The target is a GIY-YIG homing endonuclease from Lachnospiraceae.

Target sequence: MANWYKNLYVGETAKGRERKIRHQVNRGRFLPGLYLITYAANEKDQLDIIESRYLVQKRVRNTLPEIIGVAFGYQEALEIVREIAEEAFENTGDCDFRHFLQSNTPRQSSGASNL

Starting antibody Fv, numbered sequentially along each chain: VH: EVQLVQSGAEVKKPGASVKVSCKASGYTFLRYNIYWVRQAPGQGLEWIGEIRPQNDGTNFNEKFKSRATLTVDTSTSTAYLELSSLRSEDTAVYYCARGKILRYWGQGTLVTVSS VL: DIQMTQSPSSLSASVGDRVTITCKASQNIMSKLAWFQQKPGKAPKGLIRSASTLQSGVPSRFSGSGSGTDFTLTISSLQPEDFATYYCQQYYSEPLTFGQGTKVEIK

Folding the sequences together gives this model.
């Protein structure tokens, strides 16, 4: 059910657990200490960091933007955001992270299948 | 840690084609675009084009658009430049670089077009 | 296309000298300018991004300044290893374009 960025950013402590993370998140469940990096809900902000425990709320699940990254712990989530910022700047020469990520979205990121 | 390792020197006849490889390591290949730049003997630097490994998107300097082909093989983290209909003025060192600000460069590949 | 013009084309200086290289863009590029060093037989190496931001691992004797159309690279105290050709590059718009280079020779 969740929309996943094709080349997901995975925090160092989340590596090796990506399949489990996707499975739990797609079922509206959470893992302790798991954070999601998403596009911001509004068009002015770039990215949001969301603690996965809030996925138990149907309102949160139903409005969840595309998931860009996963991390265990808030500091690891901040490192992913920093990584995205550096990549955006090196590839485009500016800090429009949303535009960078959207212009590099793999072909045919349809909502037909996230699993 | 970031490395771009290019294929060896080439000697070609006018009218032939050349294919230069650029193997990337030390970073997530899909995260950064690959730029190609050349330098003729005793001359400055000239941008050829870019390729986005995430979606195979390309953008070219108009001067090269009809003769240059950029591809990637994501399974080997390798980018390729193919230049066709070679002329003596195509004699140059061909470089790959990572990202629009060209922070990291390959060692260069000398292509000599003998006529 | 944005034309990048460097001055001087070459210079000779002694170890310890202050060296200044200028780069002029044919139109406003804001601060979207990079500086590169290239030694004979080697690939270019990035020194400066965003007109004034030093790349990591680059000695602090290098500095960049300017915005709009006029940009400067400064080497505050020239060292023997600074013998090289220096290029500016704009990344404001495609095609990406480079200055013609400035060769710095040690007397």
């Amino acid at each position: 059910m969740a929309n996943w960025y094709k080349n997901l950013y995975v925090g160092e402590t989340a590596k090796g657990r990506e399949r489990k993370i996707r499975h739990q998140v797609n079922r509206g469940r959470f893992l302790p200490g798991l954070y999601l990096i998403t596009y911001a809900a509004n068009e002015k902000d770039q990215l949001d960091i969301i603690e996965s425990r809030y996925l138990v709320q149907k309102r949160v699940r139903n409005t969840l933007p595309e998931i860009i990254g996963v991390a265990f712990g808030y500091q690891e989530a901040l490192e992913i955001v920093r990584e995205i910022a550096e990549e955006a700047f090196e590839n485009t020469g500016d800090c429009d992270f949303r535009h960078f990520l959207q212009s590099n979205t793999p072909r045919q990121s349809s909502g037909a299948s996230n699993l | 840690e970031v490395q771009l390792v290019q294929s060896g020197a080439e000697v070609k006849k006018p009218g032939a084609s050349v294919k230069v490889s650029c193997k990337a390591s030390g970073y997530t290949f899909l995260r950064y675009n690959i730029y190609w730049v050349r330098q003729a003997p005793g001359q400055g630097l000239e941008w050829i084009g870019e390729i986005r490994p995430q979606n195979d998107g390309t953008n070219f300097n108009e001067k090269f658009k009809s003769r240059a082909t950029l591809t990637v093989d994501t399974s080997t983290s390798t980018a390729y430049l193919e230049l066709s209909s070679l002329r003596s003025e195509d004699t140059a060192v061909y470089y790959c670089a990572r990202g629009k600000i060209l922070r990291y460069w390959g060692q260069g590949t000398l292509v000599t077009v003998s006529s | 296309d944005i034309q990048m013009t460097q001055s001087p084309s070459s210079l000779s200086a002694s170890v310890g000298d202050r060296v200044t290289i200028t780069c002029k863009a044919s139109q406003n590029i804001m601060s979207k300018l990079a500086w590169f060093q290239q030694k004979p037989g080697k690939a270019p190496k990035g020194l400066i991004r965003s007109a004034s931001t030093l790349q990591s691992g680059v000695p602090s004797r290098f500095s960049g300044s300017g915005s709009g159309t006029d940009f400067t690279l400064t080497i505050s105290s020239l060292q023997p290893e600074d013998f090289a050709t220096y290029y500016c590059q704009q990344y404001y718009s495609e095609p990406l374009t480079f200055g013609q280079g400035t060769k710095v020779e040690i007397k």

All structures and binding effects described here are computed predictions, not measurements.

The first variant carries heavy-chain I101L, in CDR-H3, where the isoleucine rests against Phe89 and Glu90 on a target helix. It ranks about level with the starting design, which remains the current lead. Leucine reaches the same residues, so this patch seems indifferent to where the aliphatic side chain branches.

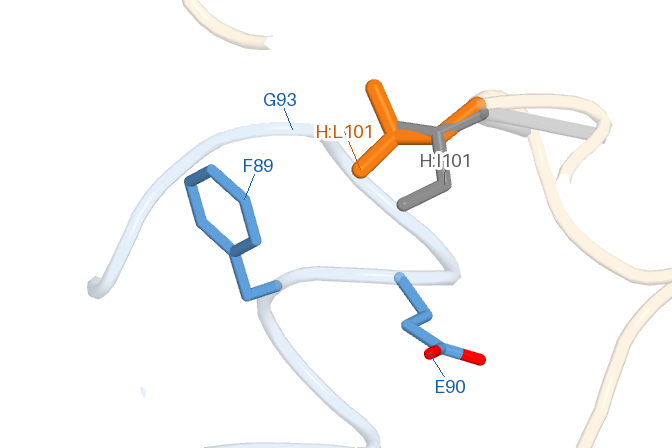
Heavy-chain I101L beside target Phe89, Glu90 and Gly93, with the old side chain gray, the new one orange and target residues blue. Throughout, dashed lines are the polar contacts of just the one model drawn; the discussion ignores those that don't recur across predictions.

Heavy-chain Y104F removes the hydroxyl from a CDR-H3 tyrosine that only grazes target Glu90. The ranking is essentially unchanged, and the current lead stays. Phenylalanine is just as peripheral, which suggests that the hydroxyl contributes little to the interface.

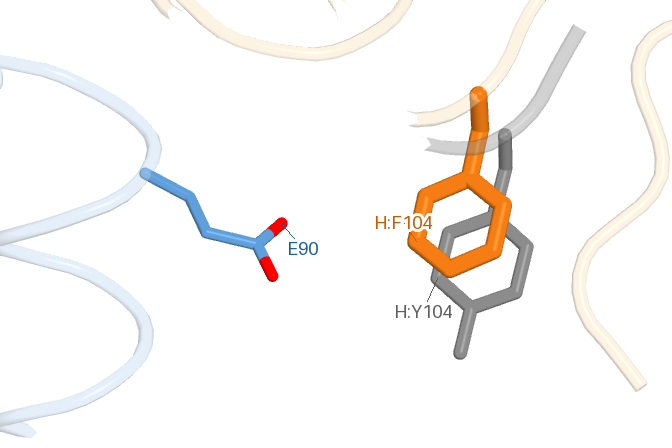
Heavy-chain Y104F near target Glu90.

Next, heavy-chain N55Y is paired with light-chain R49K. In CDR-H2, Asn55 hydrogen-bonds to the backbone of target Ser103, lies against Pro106 and bonds through its own backbone to Arg107. The light-chain framework arginine forms a salt bridge with target Glu86 and leans on Phe89. This variant ranks far lower and yields no reliable model of the complex. Tyrosine may be too bulky for the asparagine's place, or lysine may lack the arginine's reach, but the effects cannot be separated.

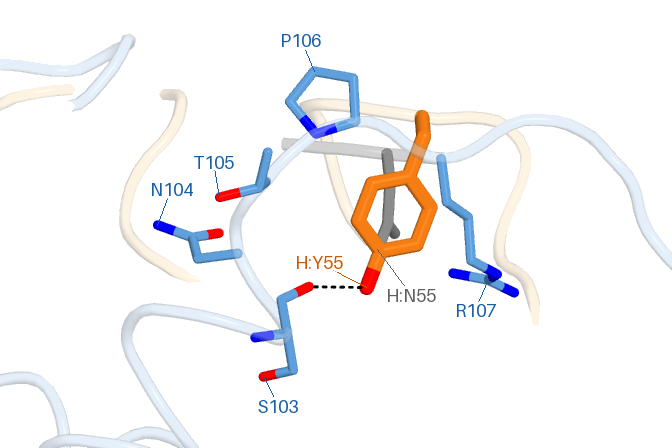
Heavy-chain N55Y alongside target Ser103 through Arg107.

Heavy-chain Q54H/G99Q alters CDR-H2 and CDR-H3 together. Gln54 touches target Asn7, Asn104 and Pro106 and hydrogen-bonds to the Asn104 backbone, while Gly99 just brushes target Glu90 and Asn91. The pair is predicted to be severely damaging. There is no dependable bound structure to inspect, though a side chain in place of glycine could crowd the target helix or distort CDR-H3.

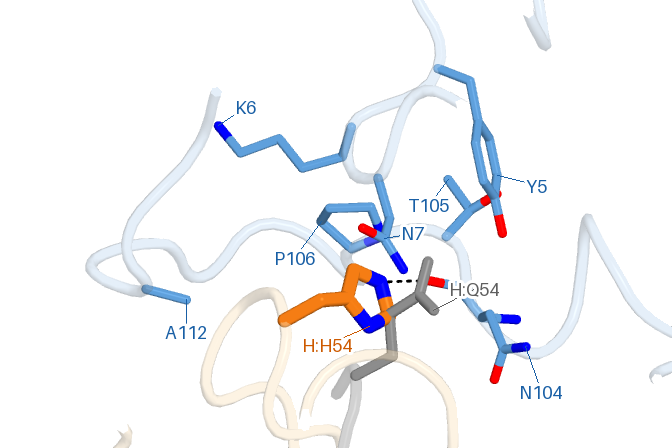
Heavy-chain Q54H with target residues including Asn7, Asn104 and Pro106.

In CDR-H1, heavy-chain R31G/Y32N shortens adjacent side chains. Arg31 hydrogen-bonds to the backbone of target Asn7 and Leu8, lies along Asn7, Tyr9 and Glu87, and forms a salt bridge with that glutamate; its own backbone bonds to target Asn91. Heavy-chain Tyr32 covers target Glu87 and Glu90. The variant ranks far below the current lead, and its placement on the target is uncertain. Glycine can supply none of the arginine's side-chain interactions, and asparagine offers less surface than a ring, so both losses probably matter.

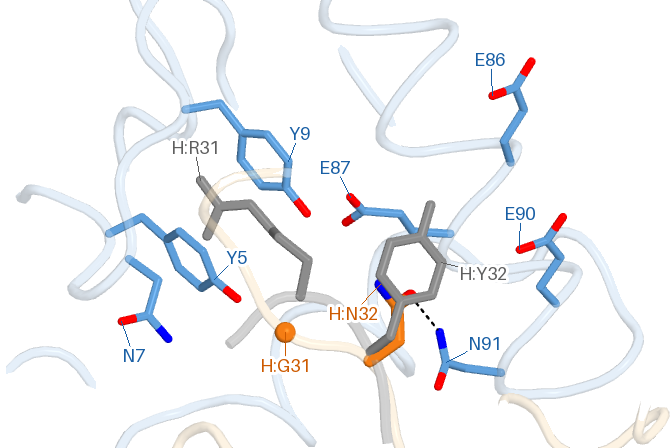
Heavy-chain R31G/Y32N with target residues including Asn7, Tyr9, Glu87 and Glu90.

Heavy-chain N33G/G99K takes a side chain from CDR-H1 and adds one to CDR-H3. Asn33 uses its backbone to hydrogen-bond with target Asn91, and Gly99 sits at the edge of contact with target Glu90 and Asn91. The prediction is strongly damaging, with no convincing bound arrangement. The new glycine might loosen CDR-H1, while lysine may not fit where there was no side chain before.

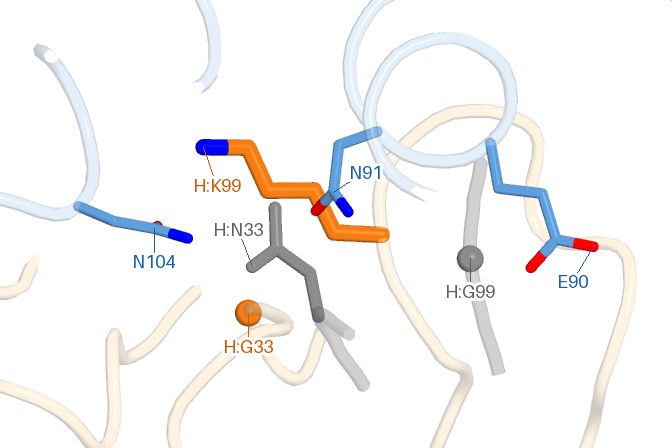
Heavy-chain N33G/G99K near target Glu90, Asn91 and Asn104.

Heavy-chain Y32D/Y35A replaces two CDR-H1 tyrosines, the first lying over target Glu87 and Glu90, the second scarcely reaching target Asn91. It ranks much lower, and the Fv cannot be placed with confidence. An aspartate facing those glutamates is likely to be repelled, and the alanine may leave the binding loops less well supported.

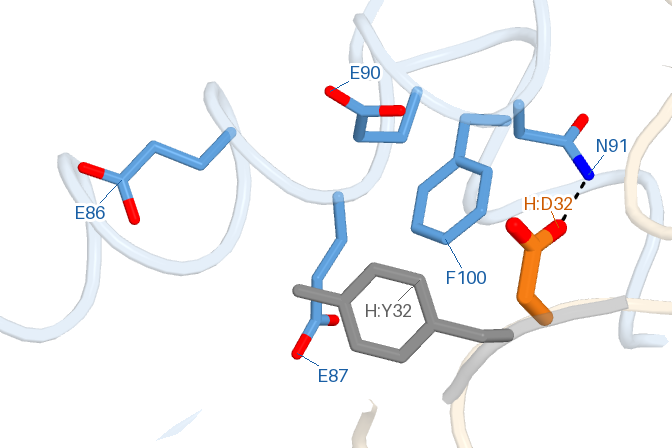
Heavy-chain Y32D with target residues including Glu86, Glu87 and Glu90.

Heavy-chain Q54I comes with light-chain M30G. The glutamine contacts target Asn7, Asn104 and Pro106 and bonds to the Asn104 backbone, whereas the CDR-L1 methionine has no persistent contact. The combination is predicted to be advantageous and becomes the current lead. Heavy-chain Ile54 gives up the hydrogen bond and settles against target Asn104, Thr105 and Pro106, while light-chain Gly30 stays out of the interface. A nonpolar fit to threonine and proline is the likelier explanation, although an indirect light-chain effect remains possible.

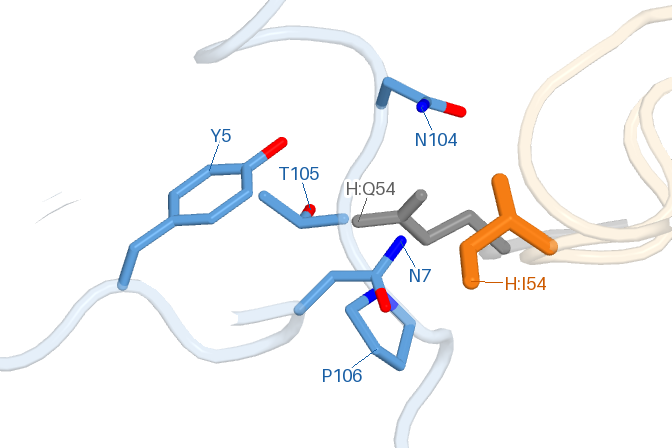
Heavy-chain Q54I with target residues including Asn104, Thr105 and Pro106.

On this background, heavy-chain G99Q is combined with light-chain S50G in CDR-L2. Both original residues make only glancing contact, the glycine with target Glu90 and Asn91 and the serine with target Phe89. The variant ranks far lower and has no well-defined binding mode. Glutamine at heavy-chain position 99 has now fared badly with different partners, which points toward a need for glycine without isolating it.

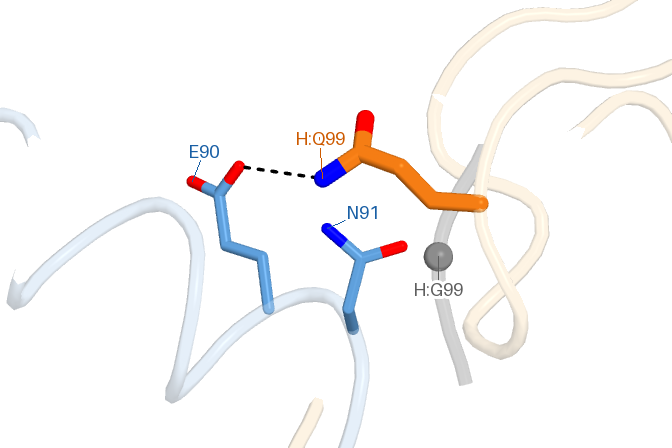
Heavy-chain G99Q beside target Glu90 and Asn91.

Another variant joins heavy-chain G99H to light-chain Y91M. The glycine skims target Glu90 and Asn91, and the CDR-L3 tyrosine rests on target Gly93. Together the replacements are predicted to be very damaging, and no trustworthy complex emerges. Histidine could meet the same crowding proposed for glutamine and lysine, though losing a flat ring against the target's glycine may also be costly.

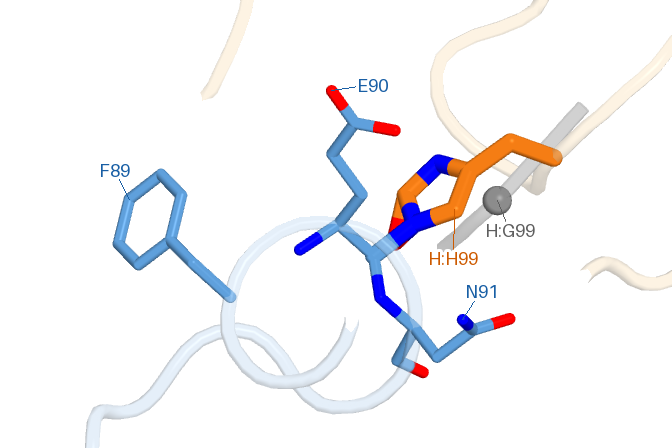
Heavy-chain G99H near target Phe89, Glu90 and Asn91.

Heavy-chain R52K/R103K exchanges two arginines for lysines. Arg52, in CDR-H2, has no stable target partner, while Arg103, in CDR-H3, forms salt bridges with target Glu86 and Glu90. This variant ranks higher and takes over as the current lead. Lys52 lightly touches target Ser103, Lys103 keeps only the Glu90 bridge, and heavy-chain Ile101 gains a backbone-to-backbone hydrogen bond with target Glu90. The slimmer side chains may let the loops seat better while preserving their charge, but neither can be credited alone.

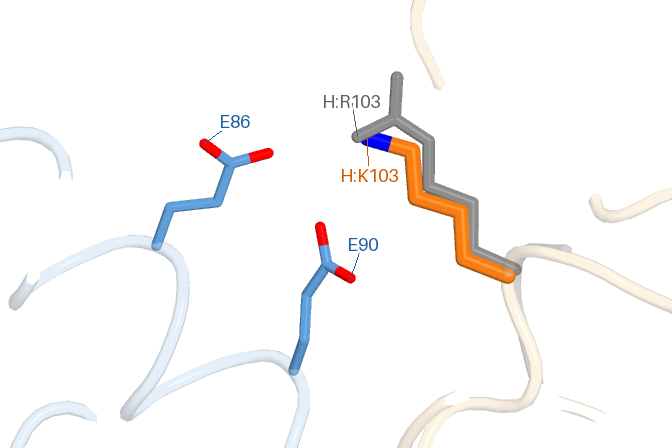
Heavy-chain R103K with target Glu86 and Glu90.

Heavy-chain I54N puts a small amide where isoleucine lies against target Asn104, Thr105 and Pro106. It ranks lower, so isoleucine is kept. Asparagine hydrogen-bonds to target Asn7 and the Asn104 backbone and still touches Asn104 and Pro106, but it loses Thr105, and heavy-chain Arg31 loses a hydrogen bond to target Asn7. Nonpolar coverage appears to be worth more here than polar bonds, which must repay the cost of shedding water.

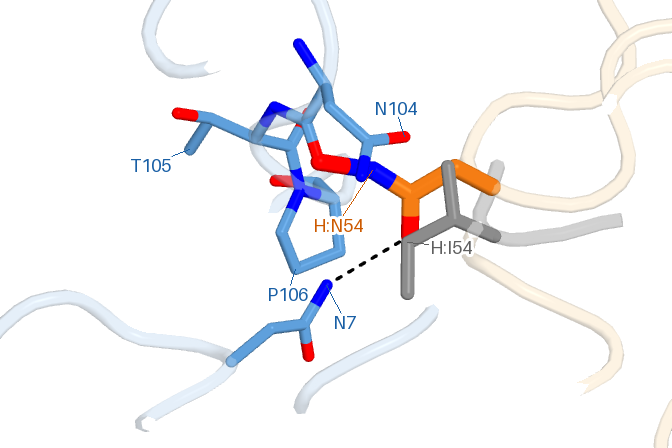
Heavy-chain I54N among target Asn7, Asn104, Thr105 and Pro106.

Heavy-chain N33Y enlarges the CDR-H1 residue whose contact is a hydrogen bond from its backbone to target Asn91. The replacement is predicted to be highly advantageous and is carried into the current lead. Tyrosine keeps that bond and adds packing against target Asn91 and Phe100. Nearby, the heavy-chain Leu30 backbone gains a hydrogen bond to target Asn104, heavy-chain Ile54 reaches target Asn7, and heavy-chain Asn55 bonds to the target Ser103 backbone. The ring probably fills unused space and steadies the neighbouring loops.

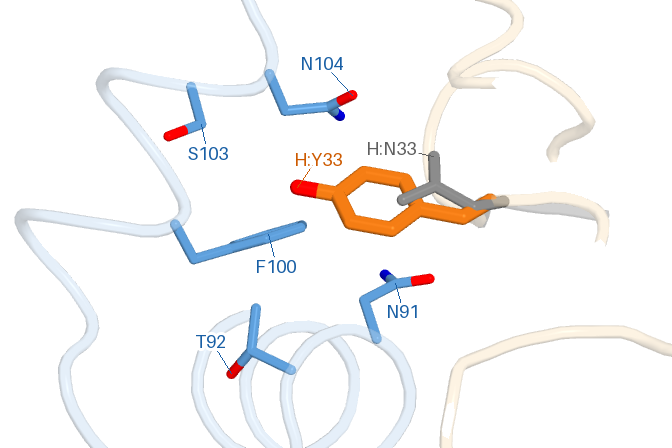
Heavy-chain N33Y with target residues including Asn91, Phe100 and Asn104.

Heavy-chain Y33K/N55D introduces a charge at each position. Tyr33 sits against target Asn91 and Phe100, while Asn55 bonds to the backbone of target Ser103 and Thr105 and touches Pro106. The variant ranks far below the current lead. Lys33 retains only its backbone bond to target Asn91, and Asp55 shifts to target Arg107, touching it and bonding through its own backbone. Heavy-chain Lys52 picks up a bond to the target Ser103 backbone, but heavy-chain Ile101 loses its bond to target Glu90. Likely causes are the missing ring and the inability of a carboxylate to donate hydrogen bonds.

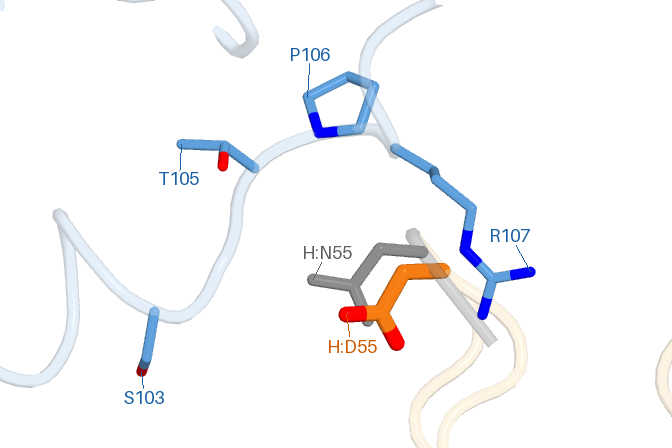
Heavy-chain N55D beside target Ser103, Thr105, Pro106 and Arg107.

Heavy-chain I101L returns alongside light-chain P95S. The isoleucine contacts target Phe89 and Glu90 and shares a backbone hydrogen bond with the latter; the CDR-L3 proline has no lasting contact. The pair is predicted to be tolerated, leaving the current lead in place. Leucine preserves the isoleucine's interactions and serine does not engage the target, which fits the unchanged ranking.

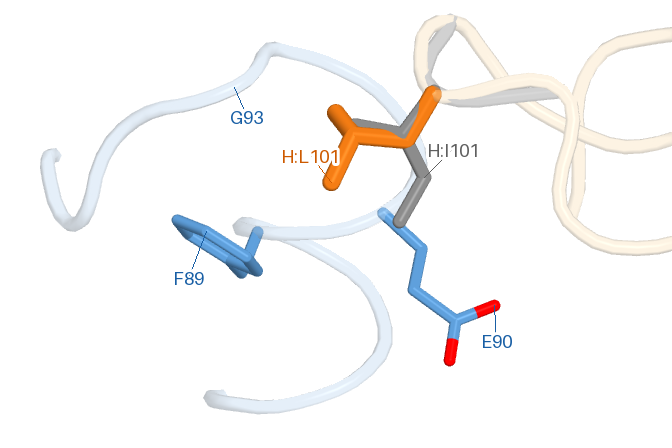
Heavy-chain I101L near target Phe89, Glu90 and Gly93.

Heavy-chain I101L is also paired with light-chain T53S, changing the same isoleucine over target Phe89 and Glu90 and a CDR-L2 threonine outside the interface. This variant ranks about the same and is not adopted. Leucine again keeps the packing and backbone bond, and serine finds no regular partner, so the target presumably meets much the same surface.

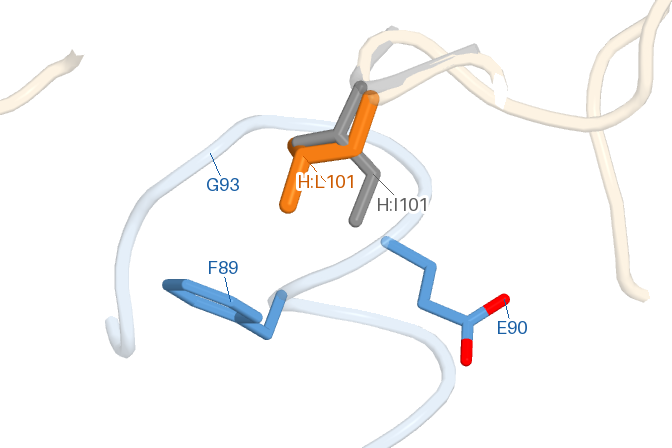
Heavy-chain I101L with target Phe89, Glu90 and Gly93.

The best design overall carries heavy-chain N33Y/R52K/Q54I/R103K and light-chain M30G. It ranks far higher than the starting Fv, and its interface is modelled with confidence.

Final sequence: VH: EVQLVQSGAEVKKPGASVKVSCKASGYTFLRYYIYWVRQAPGQGLEWIGEIKPINDGTNFNEKFKSRATLTVDTSTSTAYLELSSLRSEDTAVYYCARGKILKYWGQGTLVTVSS VL: DIQMTQSPSSLSASVGDRVTITCKASQNIGSKLAWFQQKPGKAPKGLIRSASTLQSGVPSRFSGSGSGTDFTLTISSLQPEDFATYYCQQYYSEPLTFGQGTKVEIK

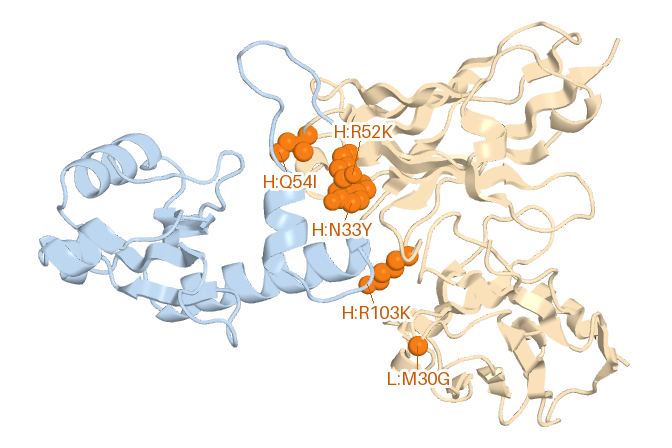
The final complex, with the target pale blue, the Fv pale orange and side chains that differ from the start as orange spheres.

The predictions favor a binder that holds both the acidic target helix around Glu90 and the stretch from Phe100 to Arg107, mainly through the heavy chain. The clearest preferences, each supported by a single replacement, are tyrosine at heavy-chain position 33, against target Asn91 and Phe100, and nonpolar isoleucine at heavy-chain position 54, along target Asn104 to Pro106. Paired replacements suggest keeping heavy-chain Arg31 and Tyr32 over target Tyr9, Glu87 and Glu90, and a hydrogen-bond donor such as heavy-chain Asn55 facing the target backbone.

Complementary charges complete the modelled interface: heavy-chain Arg98 and Lys103 meet target Glu90, light-chain Lys32 meets target Asp94, and heavy-chain Asp56 meets target Arg107. The backbone at heavy-chain positions 100 and 101 also bonds to target Glu90, with isoleucine or leucine serving about equally at 101, while light-chain Arg49 and Tyr91 cover target Phe89 and Gly93. Although the evidence comes from paired replacements, the predictions disfavor a large side chain in place of heavy-chain Gly99, acidic residues at heavy-chain positions 32 and 55, and stripping CDR-H1 of its arginine and aromatic rings.